Edits to an antibody Fv against a Complex 1 LYR domain protein

The antibody covered a largely helical face of the Complex 1 LYR protein domain-containing protein from Agaricomycetes. This surface comprised a hydrophobic groove between helices, a basic patch beside it and a loop at its edge. Every effect on binding described here should be read as a prediction from structures that were themselves computed, not measured.

Target sequence: MSGRHSGLQREVLSLYRRALRMVNSKPEPARPKFLLYVRHAFRTQATAVSPRNISAIEHILRRGRRQLEMYEDSKVRDCWVSKEMLQWGVHNPGRRNKHQPPAEIPS

Starting Fv: VH: EVQLVESGGGLVQPGGSLRLSCAASGFTYGPVFIHWVRQAPGKGLEWVARIFVISGTTRYADSVKGRFTISADTSKNTAYLQMNSLRAEDTAVYYCSRLIELLFGPNVVWGQGTLVTVSS VL: DIQMTQSPSSLSASVGDRVTITCRASQDIDYDLAWYQQKPGKAPKLLIYSALILYSGVPSRFSGSRSGTDFTLTISSLQPEDFATYYCQQDYSTPLTFGQGTKVEIK

Modelled complex:
Amino acid sequence: MSGRHSGLQREVLSLYRRALRMVNSKPEPARPKFLLYVRHAFRTQATAVSPRNISAIEHILRRGRRQLEMYEDSKVRDCWVSKEMLQWGVHNPGRRNKHQPPAEIPS
Amino acid sequence: EVQLVESGGGLVQPGGSLRLSCAASGFTYGPVFIHWVRQAPGKGLEWVARIFVISGTTRYADSVKGRFTISADTSKNTAYLQMNSLRAEDTAVYYCSRLIELLFGPNVVWGQGTLVTVSS
Amino acid sequence: DIQMTQSPSSLSASVGDRVTITCRASQDIDYDLAWYQQKPGKAPKLLIYSALILYSGVPSRFSGSRSGTDFTLTISSLQPEDFATYYCQQDYSTPLTFGQGTKVEIK
């Protein structure tokens, strides 16, 4: 992997940090759903395209920035997480926000 | 599970009007686009209109501009296509499609379609 | 308006065959192309988005590729349930436009 690959890694991390700031801007009751959504999105994209296809990865990042801008709109106050995302979250625990208990998950 | 159900199709004379509805039975939170796509009998797919539900921003195919209006009522979880000045070439099955922008990918749901026939 | 020229308009193939369908955009559309499958009397189903990325639940025998303004849908080993009409659609700019379709029939 070249230096261009490490530049893309920095862009991914920058986008992820921006996504976490978006989560923190949302109404407190909705933040656990937004956090699960963000974690699921960034963790499941690792296999979406070949790591050798730099131009496709750059496109995915451009799309991701546009999509994040849509979520940053203050009119977006909640999100729906799919059953698949909820199940993924159960099997992929991250650091939990100790000030907000996990949402109760029917399953 | 999200389902979309179109309604309002039927037989109408040229120059007439019809309003199609697209009712969602599940959740539509987030950045949501609603599209109308039509298919004339035995023909291919043709995009008709789009609304971005949060802003109300609309876009139309040139073939329907000025005659068709897309709208959404978030309180009813329903989108509409108002079709005026109908012509024979508007005869088609009309599908609604909901697209929710997810980070790095879309979530897409389609309805079953509703038939509009414009005939004398 | 962006024209999408799809070829062939129809093809006949046997189960197990490799099938390739092409779509050419009249201008650069980046990776903003989707592939849809439609069976008679049914709504279209999304197969591929961003030219390359398999939609959730779509079998791995489906793949997409891009070379400039030329886009390809490939079915690596045709199955009986793959009889359908296939459409490309650009999502680069409005009006959104579809190719004219490719009907895949069993031989």
């Amino acid at each position: 992997m070249s230096g261009r690959h490490s530049g893309l890694q920095r862009e991914v991390l920058s986008l992820y940090r921006r996504a976490l700031r978006m989560v923190n801007s949302k109404p407190e009751p909705a933040r656990p759903k937004f956090l699960l959504y963000v974690r699921h999105a960034f963790r499941t994209q690792a296999t979406a395209v070949s790591p050798r296809n730099i131009s496709a990865i750059e496109h995915i990042l451009r799309r991701g920035r546009r999509q994040l801008e849509m979520y940053e709109d203050s009119k977006v106050r909640d999100c729906w997480v799919s059953k698949e995302m909820l199940q993924w979250g159960v099997h992929n625990p991250g650091r939990r926000n100790k000030h907000q208990p996990p949402a109760e998950i029917p399953s | 599970e999200v389902q979309l159900v179109e309604s309002g199709g039927g037989l109408v004379q040229p120059g007439g009007s019809l309003r199609l509805s697209c009712a969602a039975s599940g959740f539509t939170y987030g950045p949501v686009f609603i599209h109308w796509v039509r298919q004339a009998p035995g023909k291919g797919l043709e995009w008709v209109a789009r609304i971005f539900v949060i802003s109300g921003t609309t876009r139309y195919a040139d073939s329907v501009k000025g005659r068709f209006t897309i709208s959404a009522d978030t309180s009813k979880n329903t989108a509409y296509l108002q079709m005026n000045s109908l012509r024979a070439e508007d005869t088609a099955v009309y599908y609604c499609s909901r697209l929710i922008e997810l980070l790095f990918g879309p979530n897409v749901v389609w309805g079953q379609g509703t038939l509009v026939t414009v005939s004398s | 308006d962006i024209q999408m020229t799809q070829s062939p308009s129809s093809l006949s193939a046997s189960v197990g065959d490799r099938v390739t369908i092409t779509c050419r955009a009249s201008q650069d559309i980046d990776y903003d192309l989707a592939w849809y499958q439609q069976k008679p009397g049914k709504a279209p189903k999304l197969l591929i988005y961003s030219a390359l990325i398999l939609y959730s639940g779509v079998p791995s025998r489906f793949s997409g590729s891009r070379s400039g303004t030329d886009f390809t849908l490939t079915i690596s080993s045709l199955q009986p349930e793959d009889f359908a009409t296939y459409y490309c659609q650009q999502d680069y700019s409005t009006p959104l436009t579809f190719g004219q379709g490719t009907k895949v029939e069993i031989k």

Binder residues carry the prefix H: (heavy chain) or L: (light chain), and unprefixed residues belong to the target. Numbering is sequential along each chain and follows no antibody scheme.

Round 1 combined H:F27M with L:S50P, and predicted affinity fell sharply. H:Phe27 in CDR-H1 had only grazed Trp80, as L:Ser50 in CDR-L2 had grazed His59 and Arg63. The variant could not be placed reliably on the target, so its contacts offered no explanation, although proline may have distorted CDR-L2. The starting design was retained.

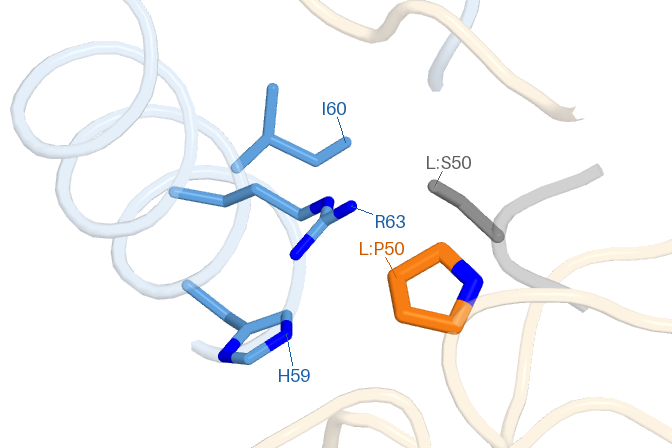
L:S50P is shown with target His59, Ile60 and Arg63, the old side chain in gray, the new one in orange and target residues in blue. Only one of the repeated predictions is pictured each time, with dashes for its possible hydrogen bonds; only those that persist from model to model count as bonds in the text.

Round 2 paired H:F27G with L:D32S, and the predicted effect was positive. H:Gly27 gave up the faint contact with Trp80, while L:Ser32 in CDR-L1 brushed His59 just as the aspartate had. These contacts did not account for the gain, and neither edit was tested alone. Both were carried forward.

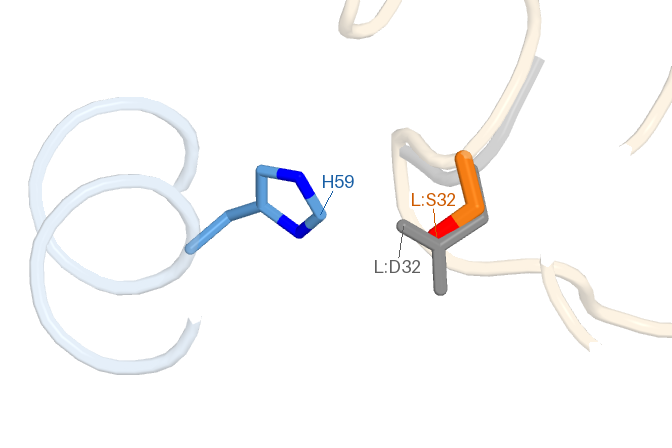
L:D32S is shown beside target His59.

In round 3, H:G30I, H:L99Q and H:G105S together strengthened the modelled interaction. H:Gly30 had formed a backbone hydrogen bond with Asp78, whereas the isoleucine packed against Asp78 and Cys79. Neighbouring H:Tyr29 moved its packing from those residues to Arg77 and formed main-chain hydrogen bonds with Arg77 and Asp78. In CDR-H3, H:Gln99 made no persistent contact and H:Ser105 only skimmed Gln45 and Gln67. A better fit of CDR-H1 along the target loop was a plausible cause, though no edit was isolated. All three were kept.

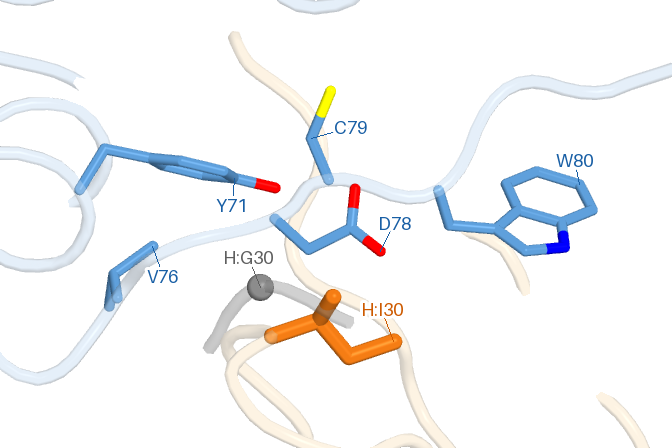
H:G30I is shown with target Tyr71, Val76, Asp78, Cys79 and Trp80.

Round 4 tested H:F33Y, which left predicted affinity essentially unchanged. Either ring at this CDR-H1 position rested against Met70, and the added hydroxyl found no evident partner on the target. The edit was not kept.

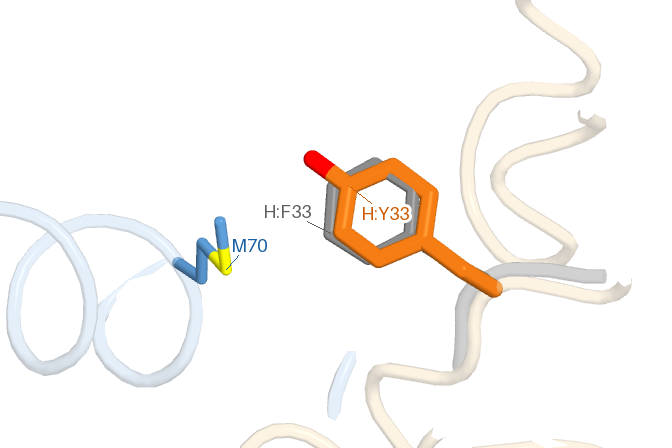
H:F33Y is shown beside target Met70.

With H:P106V in round 5, the variant outperformed the best design so far in silico. This CDR-H3 proline had made no lasting target contact, and the valine only just reached Arg63. Next to it, however, the backbone of H:Ser105 gained a hydrogen bond to Gln67, while H:Leu102 lost its packing against Met85. Removing the proline ring may have let the loop settle more favorably around Gln67. The edit was carried forward.

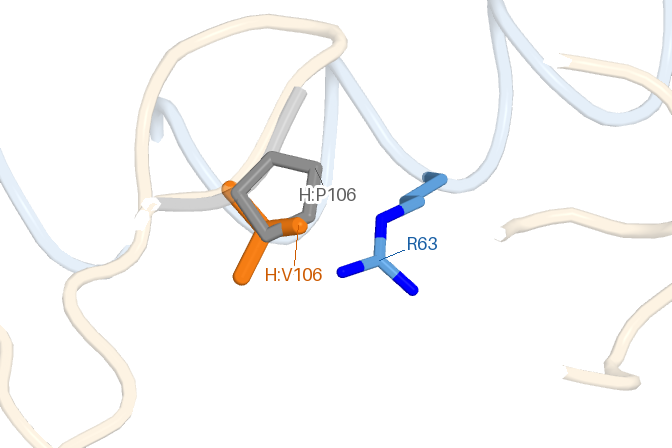
H:P106V is shown beside target Arg63.

Round 6 introduced H:I30L and H:R98K, with a neutral predicted effect. Leucine covered Asp78 and Cys79 as its isomer had, and neither basic residue at the base of CDR-H3 engaged the target consistently. H:Ile100 lost contact with Trp80, and H:Leu102 with Tyr37, at no evident net cost. Neither edit was retained.

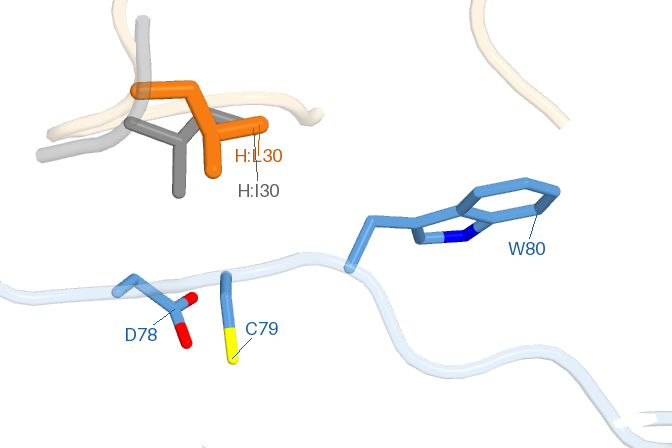
H:I30L is shown with target Asp78, Cys79 and Trp80.

In round 7, H:I30L returned alongside H:F33Y and H:F52Y, and the modelled interaction was about as strong as before. H:Leu30 reached Trp80 in addition to Asp78 and Cys79. Both tyrosines lay against Met70 like the phenylalanines they replaced, consistent with methionine packing well against either aromatic ring. The edits were set aside.

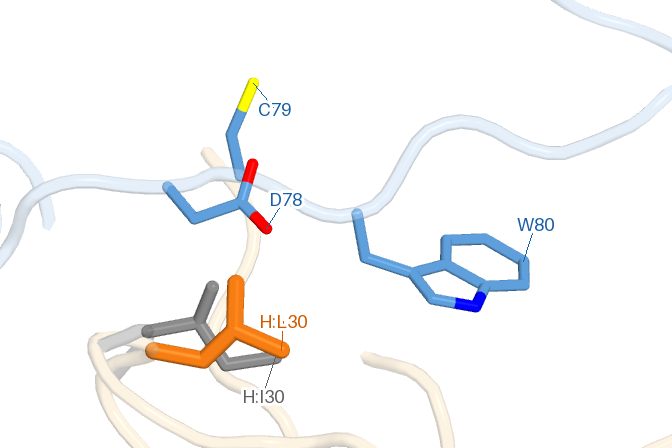
H:I30L is shown in this variant with target Asp78, Cys79 and Trp80.

H:Y29H, the only edit in round 8, made no appreciable difference to predicted affinity. Histidine preserved the packing against Arg77 and the hydrogen bonds to Arg77 and Asp78. Because those bonds joined backbone to backbone, they probably depended little on which ring was present. H:Tyr29 stayed.

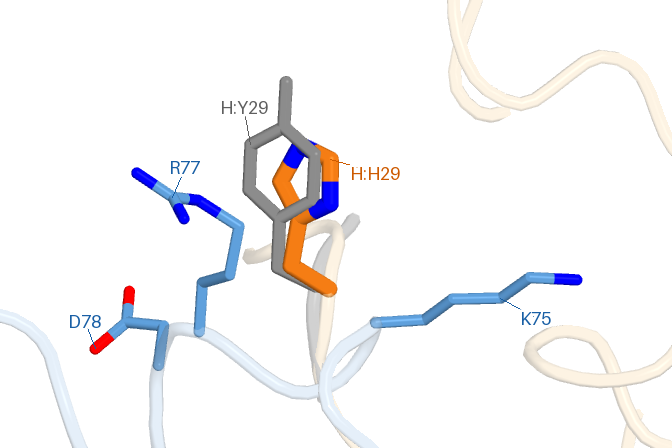
H:Y29H is shown with target Lys75, Arg77 and Asp78.

Round 9 combined H:I30S and H:P31S, and the modelled interaction weakened. H:Ser30 no longer held Asp78 and Cys79, and H:Ser31 merely grazed Tyr71, where proline had fitted against Met70, Tyr71 and Val76. H:Tyr29 also lost its backbone bonds to the target loop. Small polar side chains probably supplied too little nonpolar surface, and CDR-H1 may have loosened without its proline. Both edits were discarded.

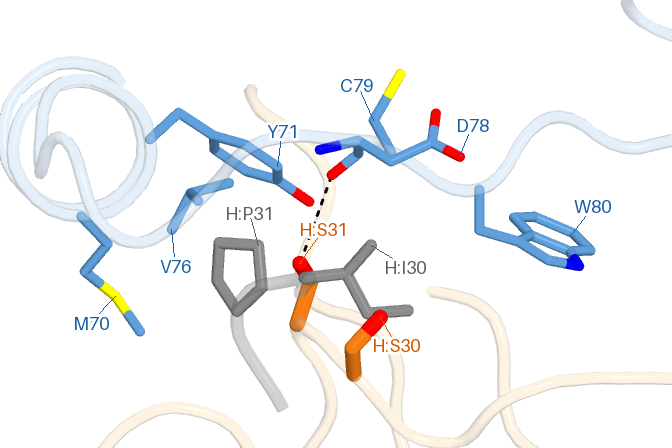
H:P31S and H:I30S are shown with target Met70, Tyr71, Val76, Asp78, Cys79 and Trp80.

The round 10 variant, carrying H:Y29H and H:L103F, performed on a par with the best design so far in silico. H:His29 again behaved like the tyrosine. In CDR-H3, H:Leu103 had packed against Tyr37, Ala41, Gln67 and Leu68, and phenylalanine kept these contacts while adding Met22, Val38 and Tyr71. The groove apparently had room for a ring, but the wider contact brought no net predicted benefit, and the pair was not adopted.

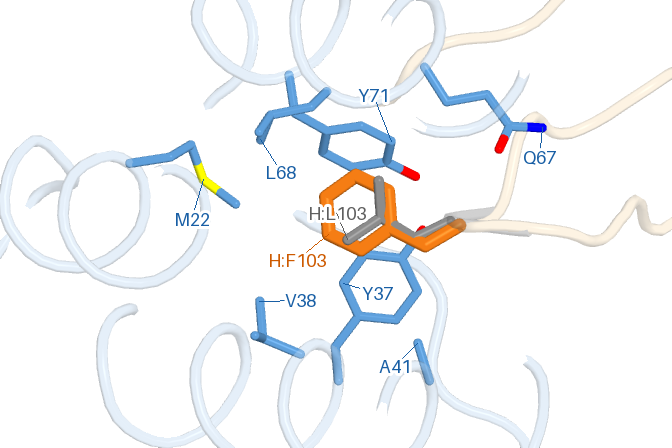
H:L103F is shown with target Met22, Tyr37, Val38, Ala41, Gln67, Leu68 and Tyr71.

For H:L103M, L:Y31V and L:I53M in round 11, the predicted effect was negative. H:Met103 remained in the groove, exchanging Gln67 for Gly64. L:Tyr31 had hydrogen-bonded to Asn53 and Ser55 and lain across Ser55, Ala56 and His59, whereas the short valine reached only His59. L:Met53 kept Ile60 but traded Ala48 for Val49, which L:Leu52 ceased to touch. Losing the tyrosine's broad contact was a plausible cause, though the edits were not separated. None was kept.

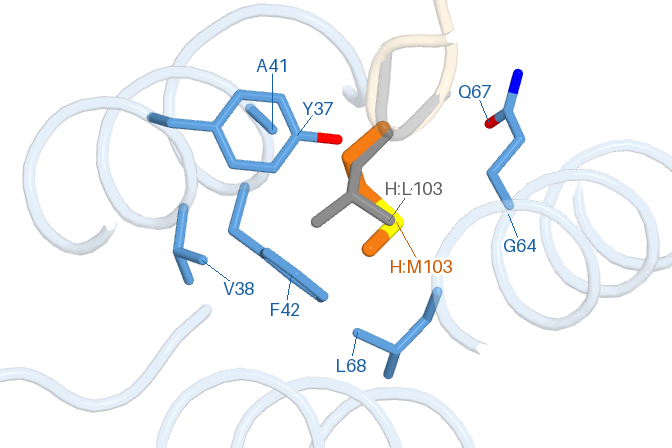
H:L103M is shown with target Tyr37, Val38, Ala41, Phe42, Gly64, Gln67 and Leu68.

Round 12 brought in H:F104D, L:Y31F and L:Y49R, and the variant underperformed by a wide margin in silico. H:Phe104 had filled a pocket formed by Leu15, Ala41, Phe42, Gln45, Ile60 and Gly64. Aspartate retained only the Gln45 contact and the backbone bond to Gln67, and its charge was probably ill suited to such nonpolar surroundings. L:Phe31 kept its packing but lost the hydrogen bonds to Asn53 and Ser55, which may have added to the cost. Framework residue L:Arg49 skimmed Gln45 as the tyrosine had. All three edits were dropped.

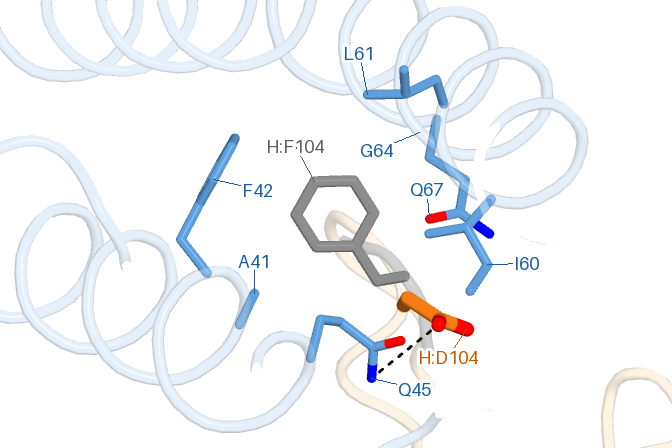
H:F104D is shown with target Ala41, Phe42, Gln45, Ile60, Leu61, Gly64 and Gln67.

After H:F104L, L:D30R and L:L52N in round 13, the modelled interaction was much weaker. Although hydrophobic, H:Leu104 fell short of Leu15, Ala41 and Gly64. L:Asp30 had formed a salt bridge with Arg62 and a hydrogen bond with His59, and its replacement put a positive charge close to Arg62. L:Asn52 lost the leucine's packing against Val49. An underfilled pocket, charge repulsion and lost nonpolar contact could each have contributed. The edits were rejected.

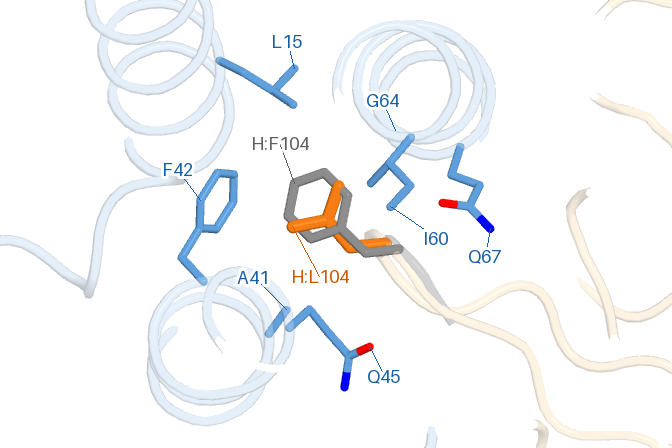
H:F104L is shown with target Leu15, Ala41, Phe42, Gln45, Ile60, Gly64 and Gln67.

Round 14 tested H:L102I, L:S50G and L:L52Y, and predicted affinity held roughly steady. H:Ile102 preserved the packing against Tyr37 and Trp80 and the backbone bond to Gln67, while L:Gly50 stayed peripheral. L:Tyr52 left Val49 for Pro51, Ala56 and Ile60 and hydrogen-bonded to the Ala56 backbone. These gains may have been offset, since L:Tyr31 lost its bond to Ser55 and L:Ile53 its contact with Ala48. The best design so far was unchanged.

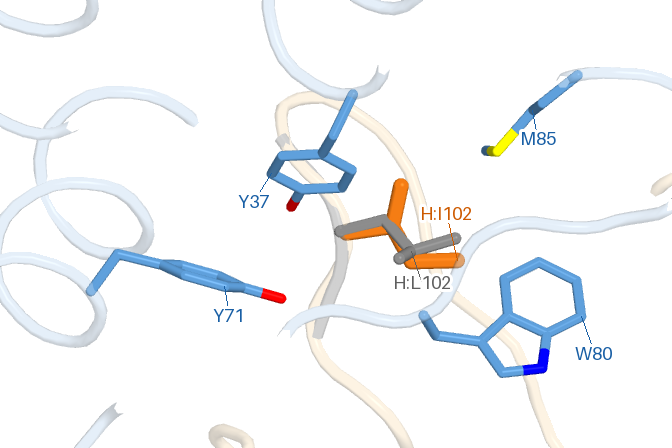
H:L102I is shown with target Tyr37, Tyr71, Trp80 and Met85.

In round 15, L:S50Y had little predicted effect in either direction. Where serine had scarcely met the target, tyrosine packed against His59, Ile60 and Arg63 and hydrogen-bonded to Gln67. L:Ser32 also gained a bond to Arg63. The contacts did not explain the lack of improvement, although the cost of burying polar groups can cancel the benefit of new bonds. L:Ser50 was retained.

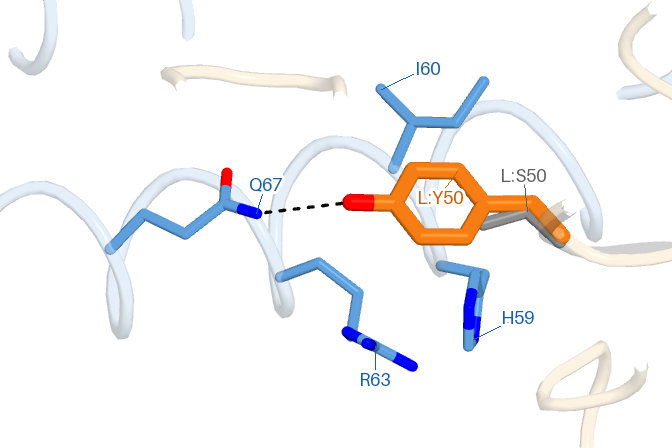
L:S50Y is shown with target His59, Ile60, Arg63 and Gln67.

Round 16 placed H:I100Y, H:E101Y and H:L103T in CDR-H3, with a strongly negative predicted effect. H:Glu101 had formed a salt bridge with Arg63 and a hydrogen bond with Gln67, but the tyrosine lay instead against Tyr37, Trp80 and Met85. The small, polar H:Thr103 gave up Ala41 and Leu68, while H:Tyr100 stayed on Trp80. The antibody shifted on the target, and H:Tyr29 lost its backbone bonds to Arg77 and Asp78. Losing a charge pair and groove packing together may have unseated the loop. The edits were discarded.

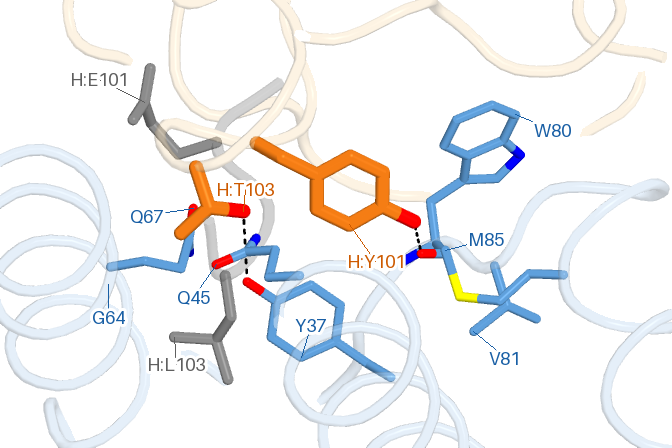
H:E101Y and H:L103T are shown with target Tyr37, Gln45, Gly64, Gln67, Trp80, Val81 and Met85.

The best design overall emerged from round 5 and carried H:F27G, H:G30I, H:L99Q, H:G105S, H:P106V and L:D32S. It far outperformed the starting design in silico, and its interface was predicted with confidence.

Final Fv: VH: EVQLVESGGGLVQPGGSLRLSCAASGGTYIPVFIHWVRQAPGKGLEWVARIFVISGTTRYADSVKGRFTISADTSKNTAYLQMNSLRAEDTAVYYCSRQIELLFSVNVVWGQGTLVTVSS VL: DIQMTQSPSSLSASVGDRVTITCRASQDIDYSLAWYQQKPGKAPKLLIYSALILYSGVPSRFSGSRSGTDFTLTISSLQPEDFATYYCQQDYSTPLTFGQGTKVEIK

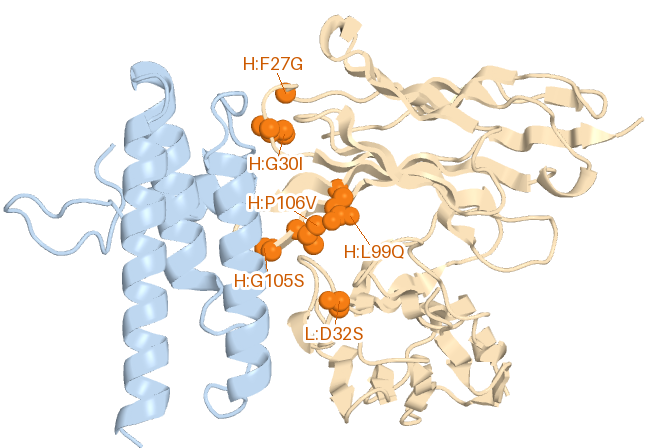
The final complex is shown with the target in pale blue, the binder in pale orange and side chains that differ from the start as orange spheres.

Taken together, the predictions favored a CDR-H3 that filled the groove with hydrophobic side chains: phenylalanine at H:104, leucine or phenylalanine at H:103, and leucine or isoleucine at H:102. This loop also offered backbone hydrogen bonds to Gln67 and fared better with valine than proline at H:106. Around the groove, the favored designs set acidic H:Glu101 and L:Asp30 against Arg63 and Arg62, respectively, laid L:Tyr31 across Ser55, Ala56 and His59, and covered Ala48, Val49 and Ile60 with nonpolar CDR-L2 residues. On the other side, they had isoleucine or leucine at H:30, proline at H:31, backbone pairing at H:29 and aromatic rings at H:33 and H:52 against Met70.

The predictions disfavored variants with smaller or charged residues in the H:104 pocket, broken salt bridges, serines at H:30 and H:31, valine at L:31 or proline at L:50, although each of these lessons came from combined edits. Extra aromatic contact, as at H:103 and L:50, was tolerated but did not raise predicted affinity.